The target is the thiamine biosynthesis protein ThiS from Bifidobacteriaceae.

Target sequence: MQIVVNGEIVEAQDGLTVAQLIAQRYGSDAGLGIAVAIGDDVLSRAQWESAVICDGNQIEILSAVQGG

Starting binder: SKFSKEGQKLIKEFEEEHDEFMKKYKELLKNPDADEGLSKEEKKAKLQKDFDELDKLIQEVLEIVEGDPKLKKRLLDKFVEAQLLFLKVVKVLQ

Here is the predicted structure of the unmutated complex.
Amino acid sequence: MQIVVNGEIVEAQDGLTVAQLIAQRYGSDAGLGIAVAIGDDVLSRAQWESAVICDGNQIEILSAVQGG
Amino acid sequence: SKFSKEGQKLIKEFEEEHDEFMKKYKELLKNPDADEGLSKEEKKAKLQKDFDELDKLIQEVLEIVEGDPKLKKRLLDKFVEAQLLFLKVVKVLQ
Repeated sequence: MQIVVNGEIVEAQDGLTVAQLIAQRYGSDAGLGIAVAIGDDVLSRAQWESAVICDGNQIEILSAVQGG
Repeated sequence: SKFSKEGQKLIKEFEEEHDEFMKKYKELLKNPDADEGLSKEEKKAKLQKDFDELDKLIQEVLEIVEGDPKLKKRLLDKFVEAQLLFLKVVKVLQ
């Protein structure tokens, strides 16, 4: 499927969850603040494992790096 | 709890202010014109004020929880959620 991540078109596996997308992009996220939205829906961290990404979804990822 | 009474109060205050911010501005995002008594400029000023208070609280809280990486990560995630929502609401109020 095709999705948009931070304005870029990305080819993604059908059935990909938000948790899997973040794991692929950041690996370990220790010490990193991360938030994700699908369209206008800003997800809590607890929703990531159950949030299935669909074809054409527009995804925004914001991160804050501690110390640098 | 390994935090002082004052530290525990600040952590709780941040969590409560974060939850109120998220609820208020997720609702605004769904219904941007619902409060007919305020202009877009007034709504934007109120959003900025609410976010500045949250930003001030997280700065204090992050120092308190420095020795607890799991809690620090959880609170930082919450703050970044509010940042993302703030940016989305700013776009709607332009």

Nothing here was tested in the laboratory: all structures and effects on binding are model predictions.

## Design 1

Q: What happens on changing the binder's aspartate 77 to valine and glutamate 81 to arginine, both in helix 3?

A: The pair is predicted to impair binding severely, and the starting binder remains the parent. Asp77 made a salt bridge with target Arg45 and a hydrogen bond to Ile34's backbone, while Glu81 bonded to Arg45's backbone. No reliable pose emerges, but losing two acids and adding positive charge near an arginine is a plausible cause.

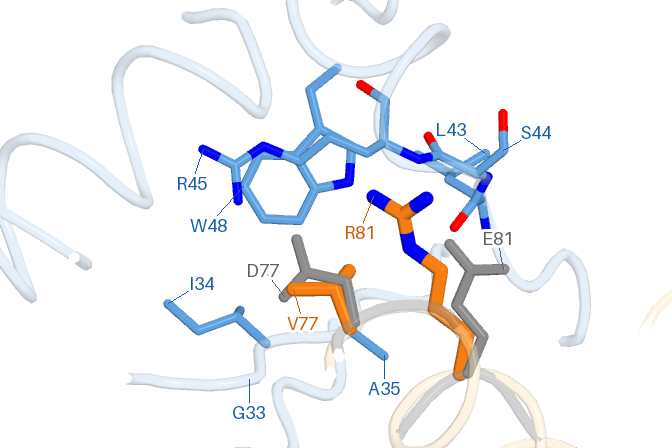
Aspartate 77 to valine and glutamate 81 to arginine, overlaid on the parent's pose near target Ile34 and Arg45, with old side chains gray, new ones orange and target residues blue. These views use one predicted model apiece and draw its polar contacts as dashes; the text follows the consensus of the predictions, so the two can differ.

## Design 2

Q: How does the binder fare with valine 80 to threonine and leucine 85 to phenylalanine?

A: It comes out far behind in the prediction, without a dependable pose. Val80 lay against target Gly33, Ile34, Ala35 and Leu62, and Leu85 against Val42. A hydroxyl may suit the first, nonpolar patch poorly, or a ring may crowd the second.

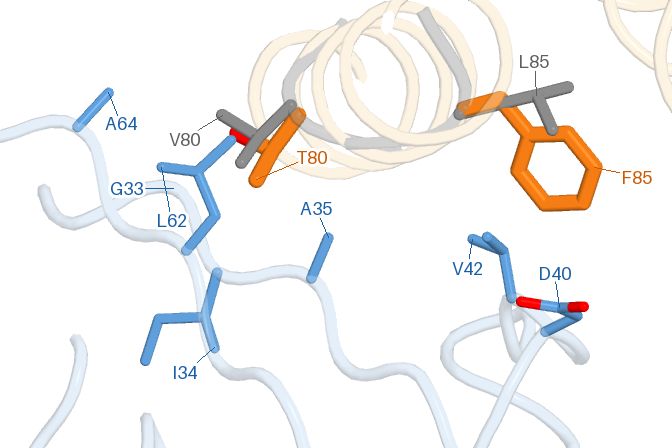
Valine 80 to threonine and leucine 85 to phenylalanine, overlaid on the parent's pose near target Ala35, Val42 and Leu62.

## Design 3

Q: What about aspartate 77 to glutamate with glutamate 81 to phenylalanine?

A: Predicted binding suffers greatly, and the pose is uncertain. Glutamate keeps the charge, but may be too long to bond to target Ile34 and Arg45 as aspartate did. Phenylalanine cannot replace Glu81's side-chain hydrogen bond.

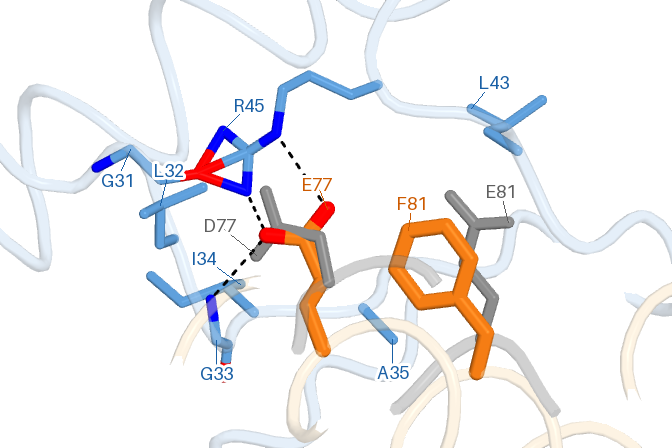
Aspartate 77 to glutamate and glutamate 81 to phenylalanine, near target Ile34, Ala35 and Arg45.

## Design 4

Q: Does it help to change lysine 73 to phenylalanine and leucine 84 to threonine, both in helix 3?

A: This design falls far behind in the prediction. The binder docks differently: Phe73 covers target Ala35, Val36, Ala37, Val42 and Leu62, the patch Leu84 held, while Thr84 makes no lasting contact. The hydrophobic patch seems to recruit the new ring in place of the lost leucine.

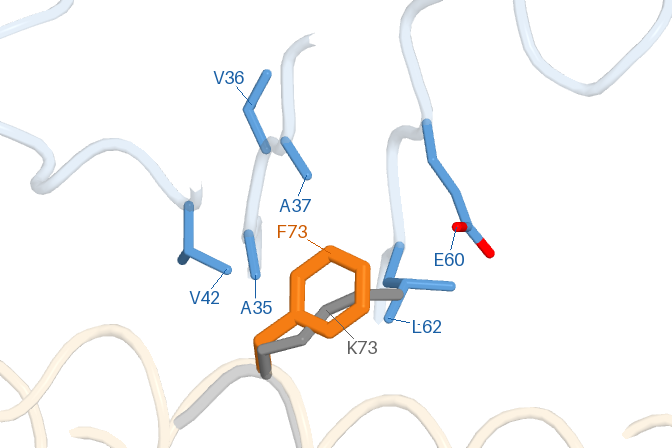
Lysine 73 to phenylalanine, with the old binder overlaid on the new pose, near target Ala35, Val42 and Leu62.

## Design 5

Q: What follows from lysine 73 to glutamine and, further along helix 3, lysine 88 to leucine?

A: Together they are predicted to improve binding, and this design becomes the parent. Lys73 formed a salt bridge with target Asp29 but sat near the positive Arg45. Neutral Gln73 bonds to the backbone of Gly31 and Leu32, presumably without that repulsion. Leu88 gives up salt bridges to target Asp40 and Glu60 and only grazes the surface, so its contacts do not explain the gain.

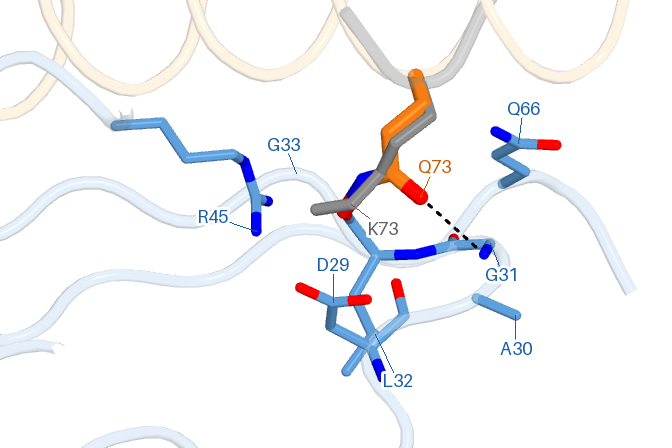
Lysine 73 to glutamine, near target Asp29, Gly31, Leu32 and Arg45.

## Design 6

Q: How do leucine 75 to glutamine and aspartate 77 to asparagine compare with this parent?

A: They come out ahead in the prediction, and both are carried forward. Asn77 loses the salt bridge to target Arg45 but keeps the bond to Ile34's backbone, and binder Gln73 gains one to Asp29's backbone. Position 75 has no regular target contact either way. Charge at 77 appears dispensable, though neither mutation can be credited alone.

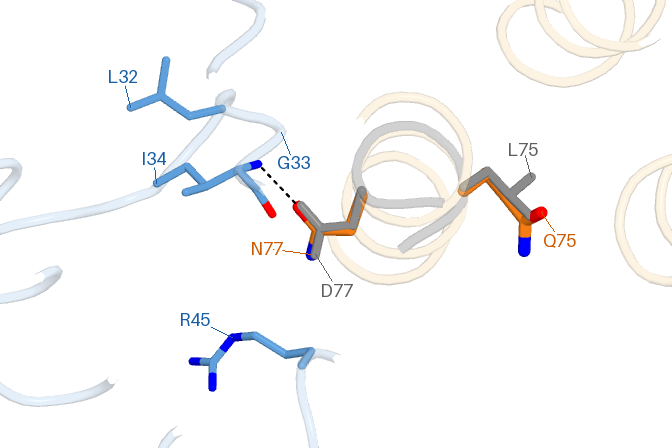
Aspartate 77 to asparagine and leucine 75 to glutamine, near target Ile34 and Arg45.

## Design 7

Q: What is the effect of lysine 72 to valine with leucine 84 to methionine?

A: They are predicted to impair binding. Val72 rests on target Gln66, as lysine did. Met84 keeps leucine's contacts and also reaches Val42, Glu60 and Ile61, but binder Val80 loses Ile34. The longer side chain may unsettle its neighbor; touching more residues need not mean fitting better.

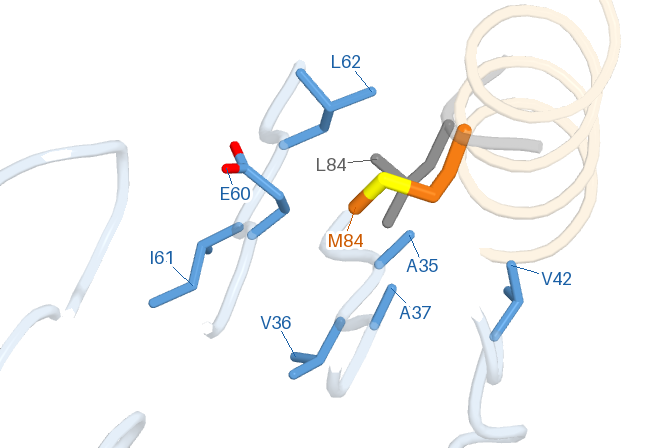
Leucine 84 to methionine, near target Ala35, Val42, Glu60 and Leu62.

## Design 8

Q: Suppose the binder's leucine 62, in helix 2, and glutamate 81 both change to isoleucine?

A: The prediction puts this far behind, with no trustworthy pose. Binder Leu62 leaned on target Gln66, and Glu81 on Ala35 and Val42. Isoleucine branches close to the backbone, which may disturb the packing at either site.

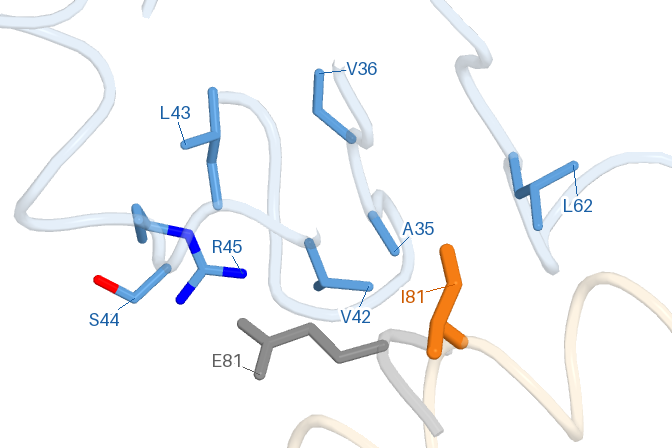
Glutamate 81 to isoleucine, near target Ala35, Val42 and Arg45.

## Design 9

Q: What comes of leucine 29 to valine, in helix 1, with asparagine 77 to aspartate?

A: Binding is predicted to improve, making this the new parent. Val29 touches target Asp40, as leucine did. Asp77 keeps the Ile34 bond and restores the Arg45 salt bridge, and binder Pro69 gains a backbone hydrogen bond to target Gln66. The bridge may help, but asparagine and aspartate have each appeared in an improved design, suggesting that their shared size and backbone bond matter more.

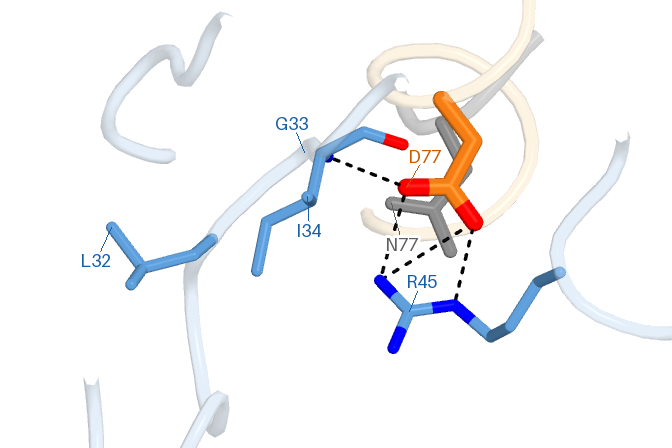
Asparagine 77 to aspartate, near target Ile34 and Arg45.

## Design 10

Q: How does the parent respond to lysine 72 to arginine and leucine 76 to histidine?

A: The new design comes out behind in the prediction. Both original residues packed against target Gln66, whereas Arg72 has no stable contact and His76 merely brushes Gly33 and Ala64. Hydrogen bonds from binder Pro69 and Gln73 also disappear, suggesting that this end of helix 3 loosens.

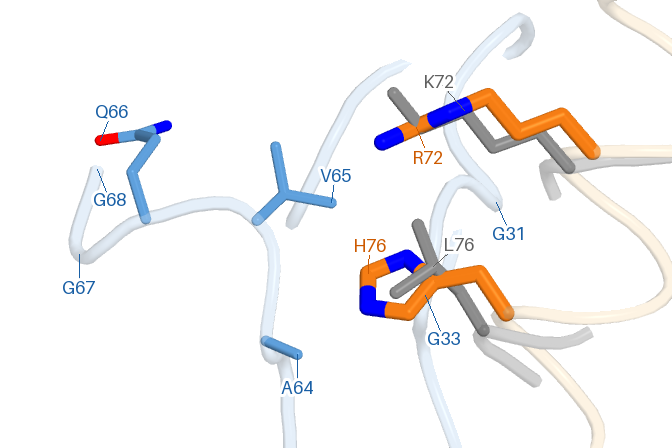
Lysine 72 to arginine and leucine 76 to histidine, near target Gly33, Ala64 and Gln66.

## Design 11

Q: And leucine 76 to isoleucine with leucine 85 to valine?

A: These conservative mutations are predicted to impair binding greatly. Val85 still meets target Val42, but Ile76 leaves Gln66 and only skims Gly33. Binder Pro69 and Lys72 lose Gln66 too. Leucine's particular shape may be what seats this part of the helix.

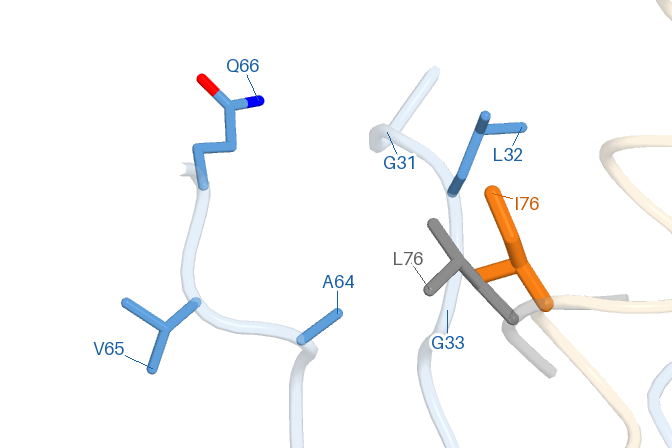
Leucine 76 to isoleucine, near target Gly33 and Gln66.

## Design 12

Q: What do glutamate 66 to valine, in a binder loop, and leucine 84 to phenylalanine do?

A: They leave the design far behind in the prediction, its pose unresolved. Glu66 only brushed target Gly67 and Gly68, while Leu84 sat on Ala35, Val36, Ala37 and Glu60. A ring may fit there poorly; with the threonine and methionine designs, this hints at a preference for leucine's shape.

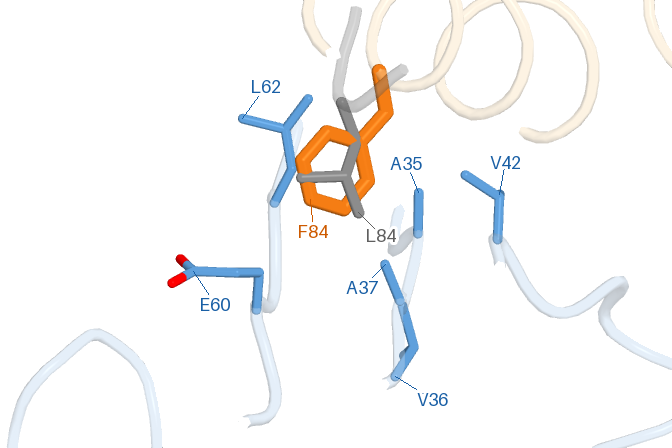
Leucine 84 to phenylalanine, near target Ala35, Val36, Ala37 and Glu60.

## Design 13

Q: Where do glutamine 73 to lysine and aspartate 77 to glutamate lead?

A: Predicted binding drops sharply, and no convincing pose is found. The mutations replace residues bonded to the backbone of target Asp29, Leu32 and Ile34. Lysine may bring back the repulsion from Arg45, and glutamate may again be too long.

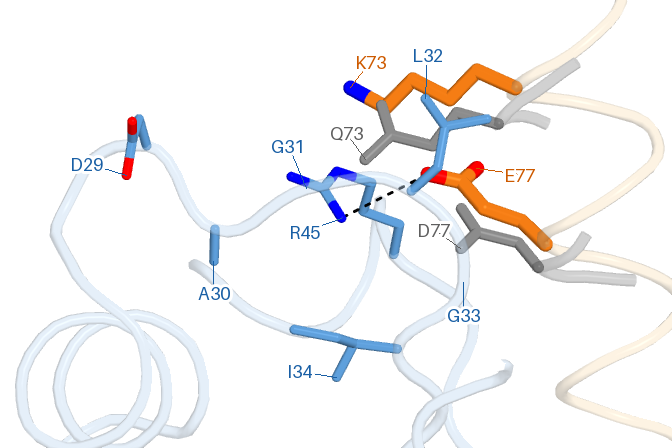
Glutamine 73 to lysine and aspartate 77 to glutamate, near target Asp29, Leu32, Ile34 and Arg45.

## Design 14

Q: What if, in helix 3, glutamine 83 changes to tyrosine and leucine 87 to alanine?

A: The pair is predicted to impair binding heavily, again leaving the pose in doubt. Gln83 packed against target Leu62, which Leu87 touched lightly. Tyrosine might crowd that spot, or alanine leave it exposed.

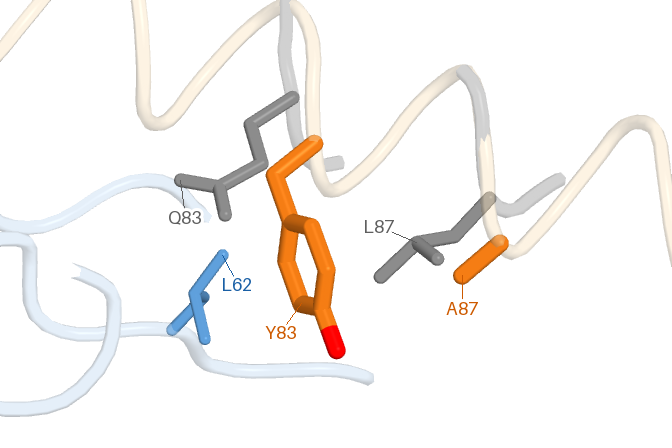
Glutamine 83 to tyrosine and leucine 87 to alanine, near target Leu62.

## Design 15

Q: How about glutamate 66 to methionine with proline 69 to tyrosine, early in helix 3?

A: This comes out far behind in the prediction. Met66 loses glutamate's faint contacts, and Tyr69 trades proline's backbone bond to target Gln66 for packing on Leu32. Binder Lys72, Gln73 and Leu76 also gather on Leu32, while Gln73 loses its backbone bonds. The new packing apparently fails to compensate.

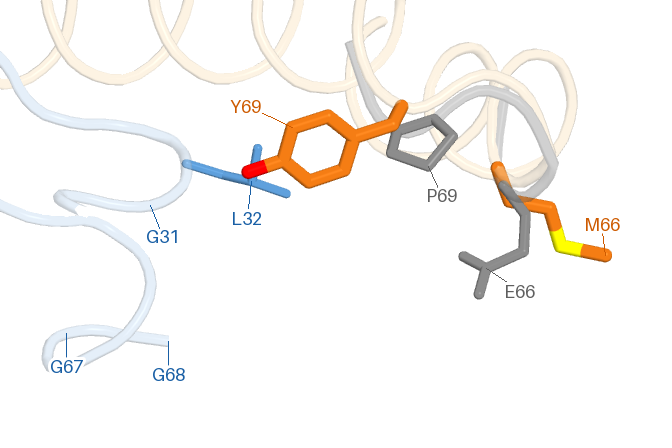
Proline 69 to tyrosine and glutamate 66 to methionine, near target Leu32, Gly67 and Gly68.

## Design 16

Q: What results from lysine 30 to glutamate, in helix 1, and aspartate 35 to glutamate, in a binder loop?

A: Predicted binding is essentially unchanged, so the parent stays. Glu30 loses lysine's salt bridges to target Asp40 and Asp41, but binder Lys26 trades its bond to Val42's backbone for a bridge to Asp41, perhaps compensating. Position 35 makes no persistent contact before or after.

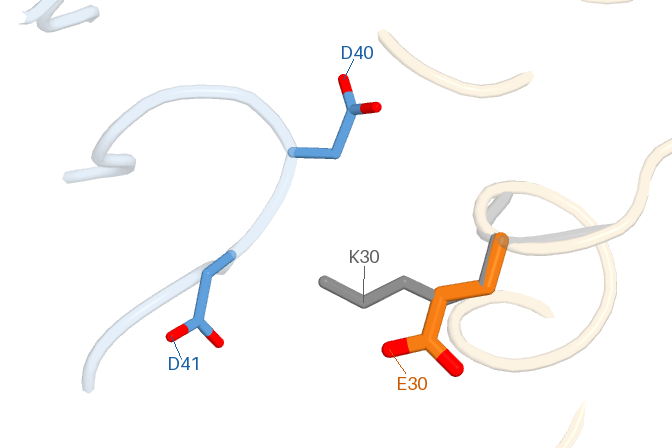
Lysine 30 to glutamate, near target Asp40 and Asp41.

## The best design and the target's preferences

Design 9 is best overall, far ahead of the start in the prediction and with a confidently modelled interface. It carries leucine 29 to valine, lysine 73 to glutamine, leucine 75 to glutamine and lysine 88 to leucine.

Final binder: SKFSKEGQKLIKEFEEEHDEFMKKYKELVKNPDADEGLSKEEKKAKLQKDFDELDKLIQEVLEIVEGDPKLKQRQLDKFVEAQLLFLLVVKVLQ

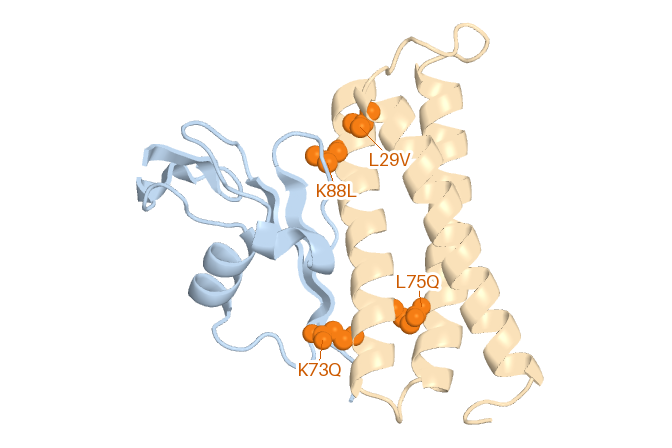
The final complex, with the target pale blue, the binder pale orange and side chains that differ from the start as orange spheres.

Since mutations came in pairs, preferences at single positions are inferences. The predictions favor a helix that lays medium-sized aliphatic side chains on the target's strands: Val80 on Gly33 to Ala35, Leu84 on Ala35 to Ala37, and Leu85 on Val42. Beside them, Glu81 and Gln83 are best retained, as every design replacing either fell far behind.

For the target's exposed backbone, the predictions favor neutral Gln73 and a short hydrogen-bonding residue at 77, either asparagine or aspartate, which also pairs with Arg45. Pro69, Lys72 and Leu76 hold target Gln66, while the salt bridges from binder Lys30 seem replaceable. The predictions disfavor added positive charge near Arg45, glutamate at 77, new aromatic rings along helix 3 and smaller, polar substitutes at 80 or 84.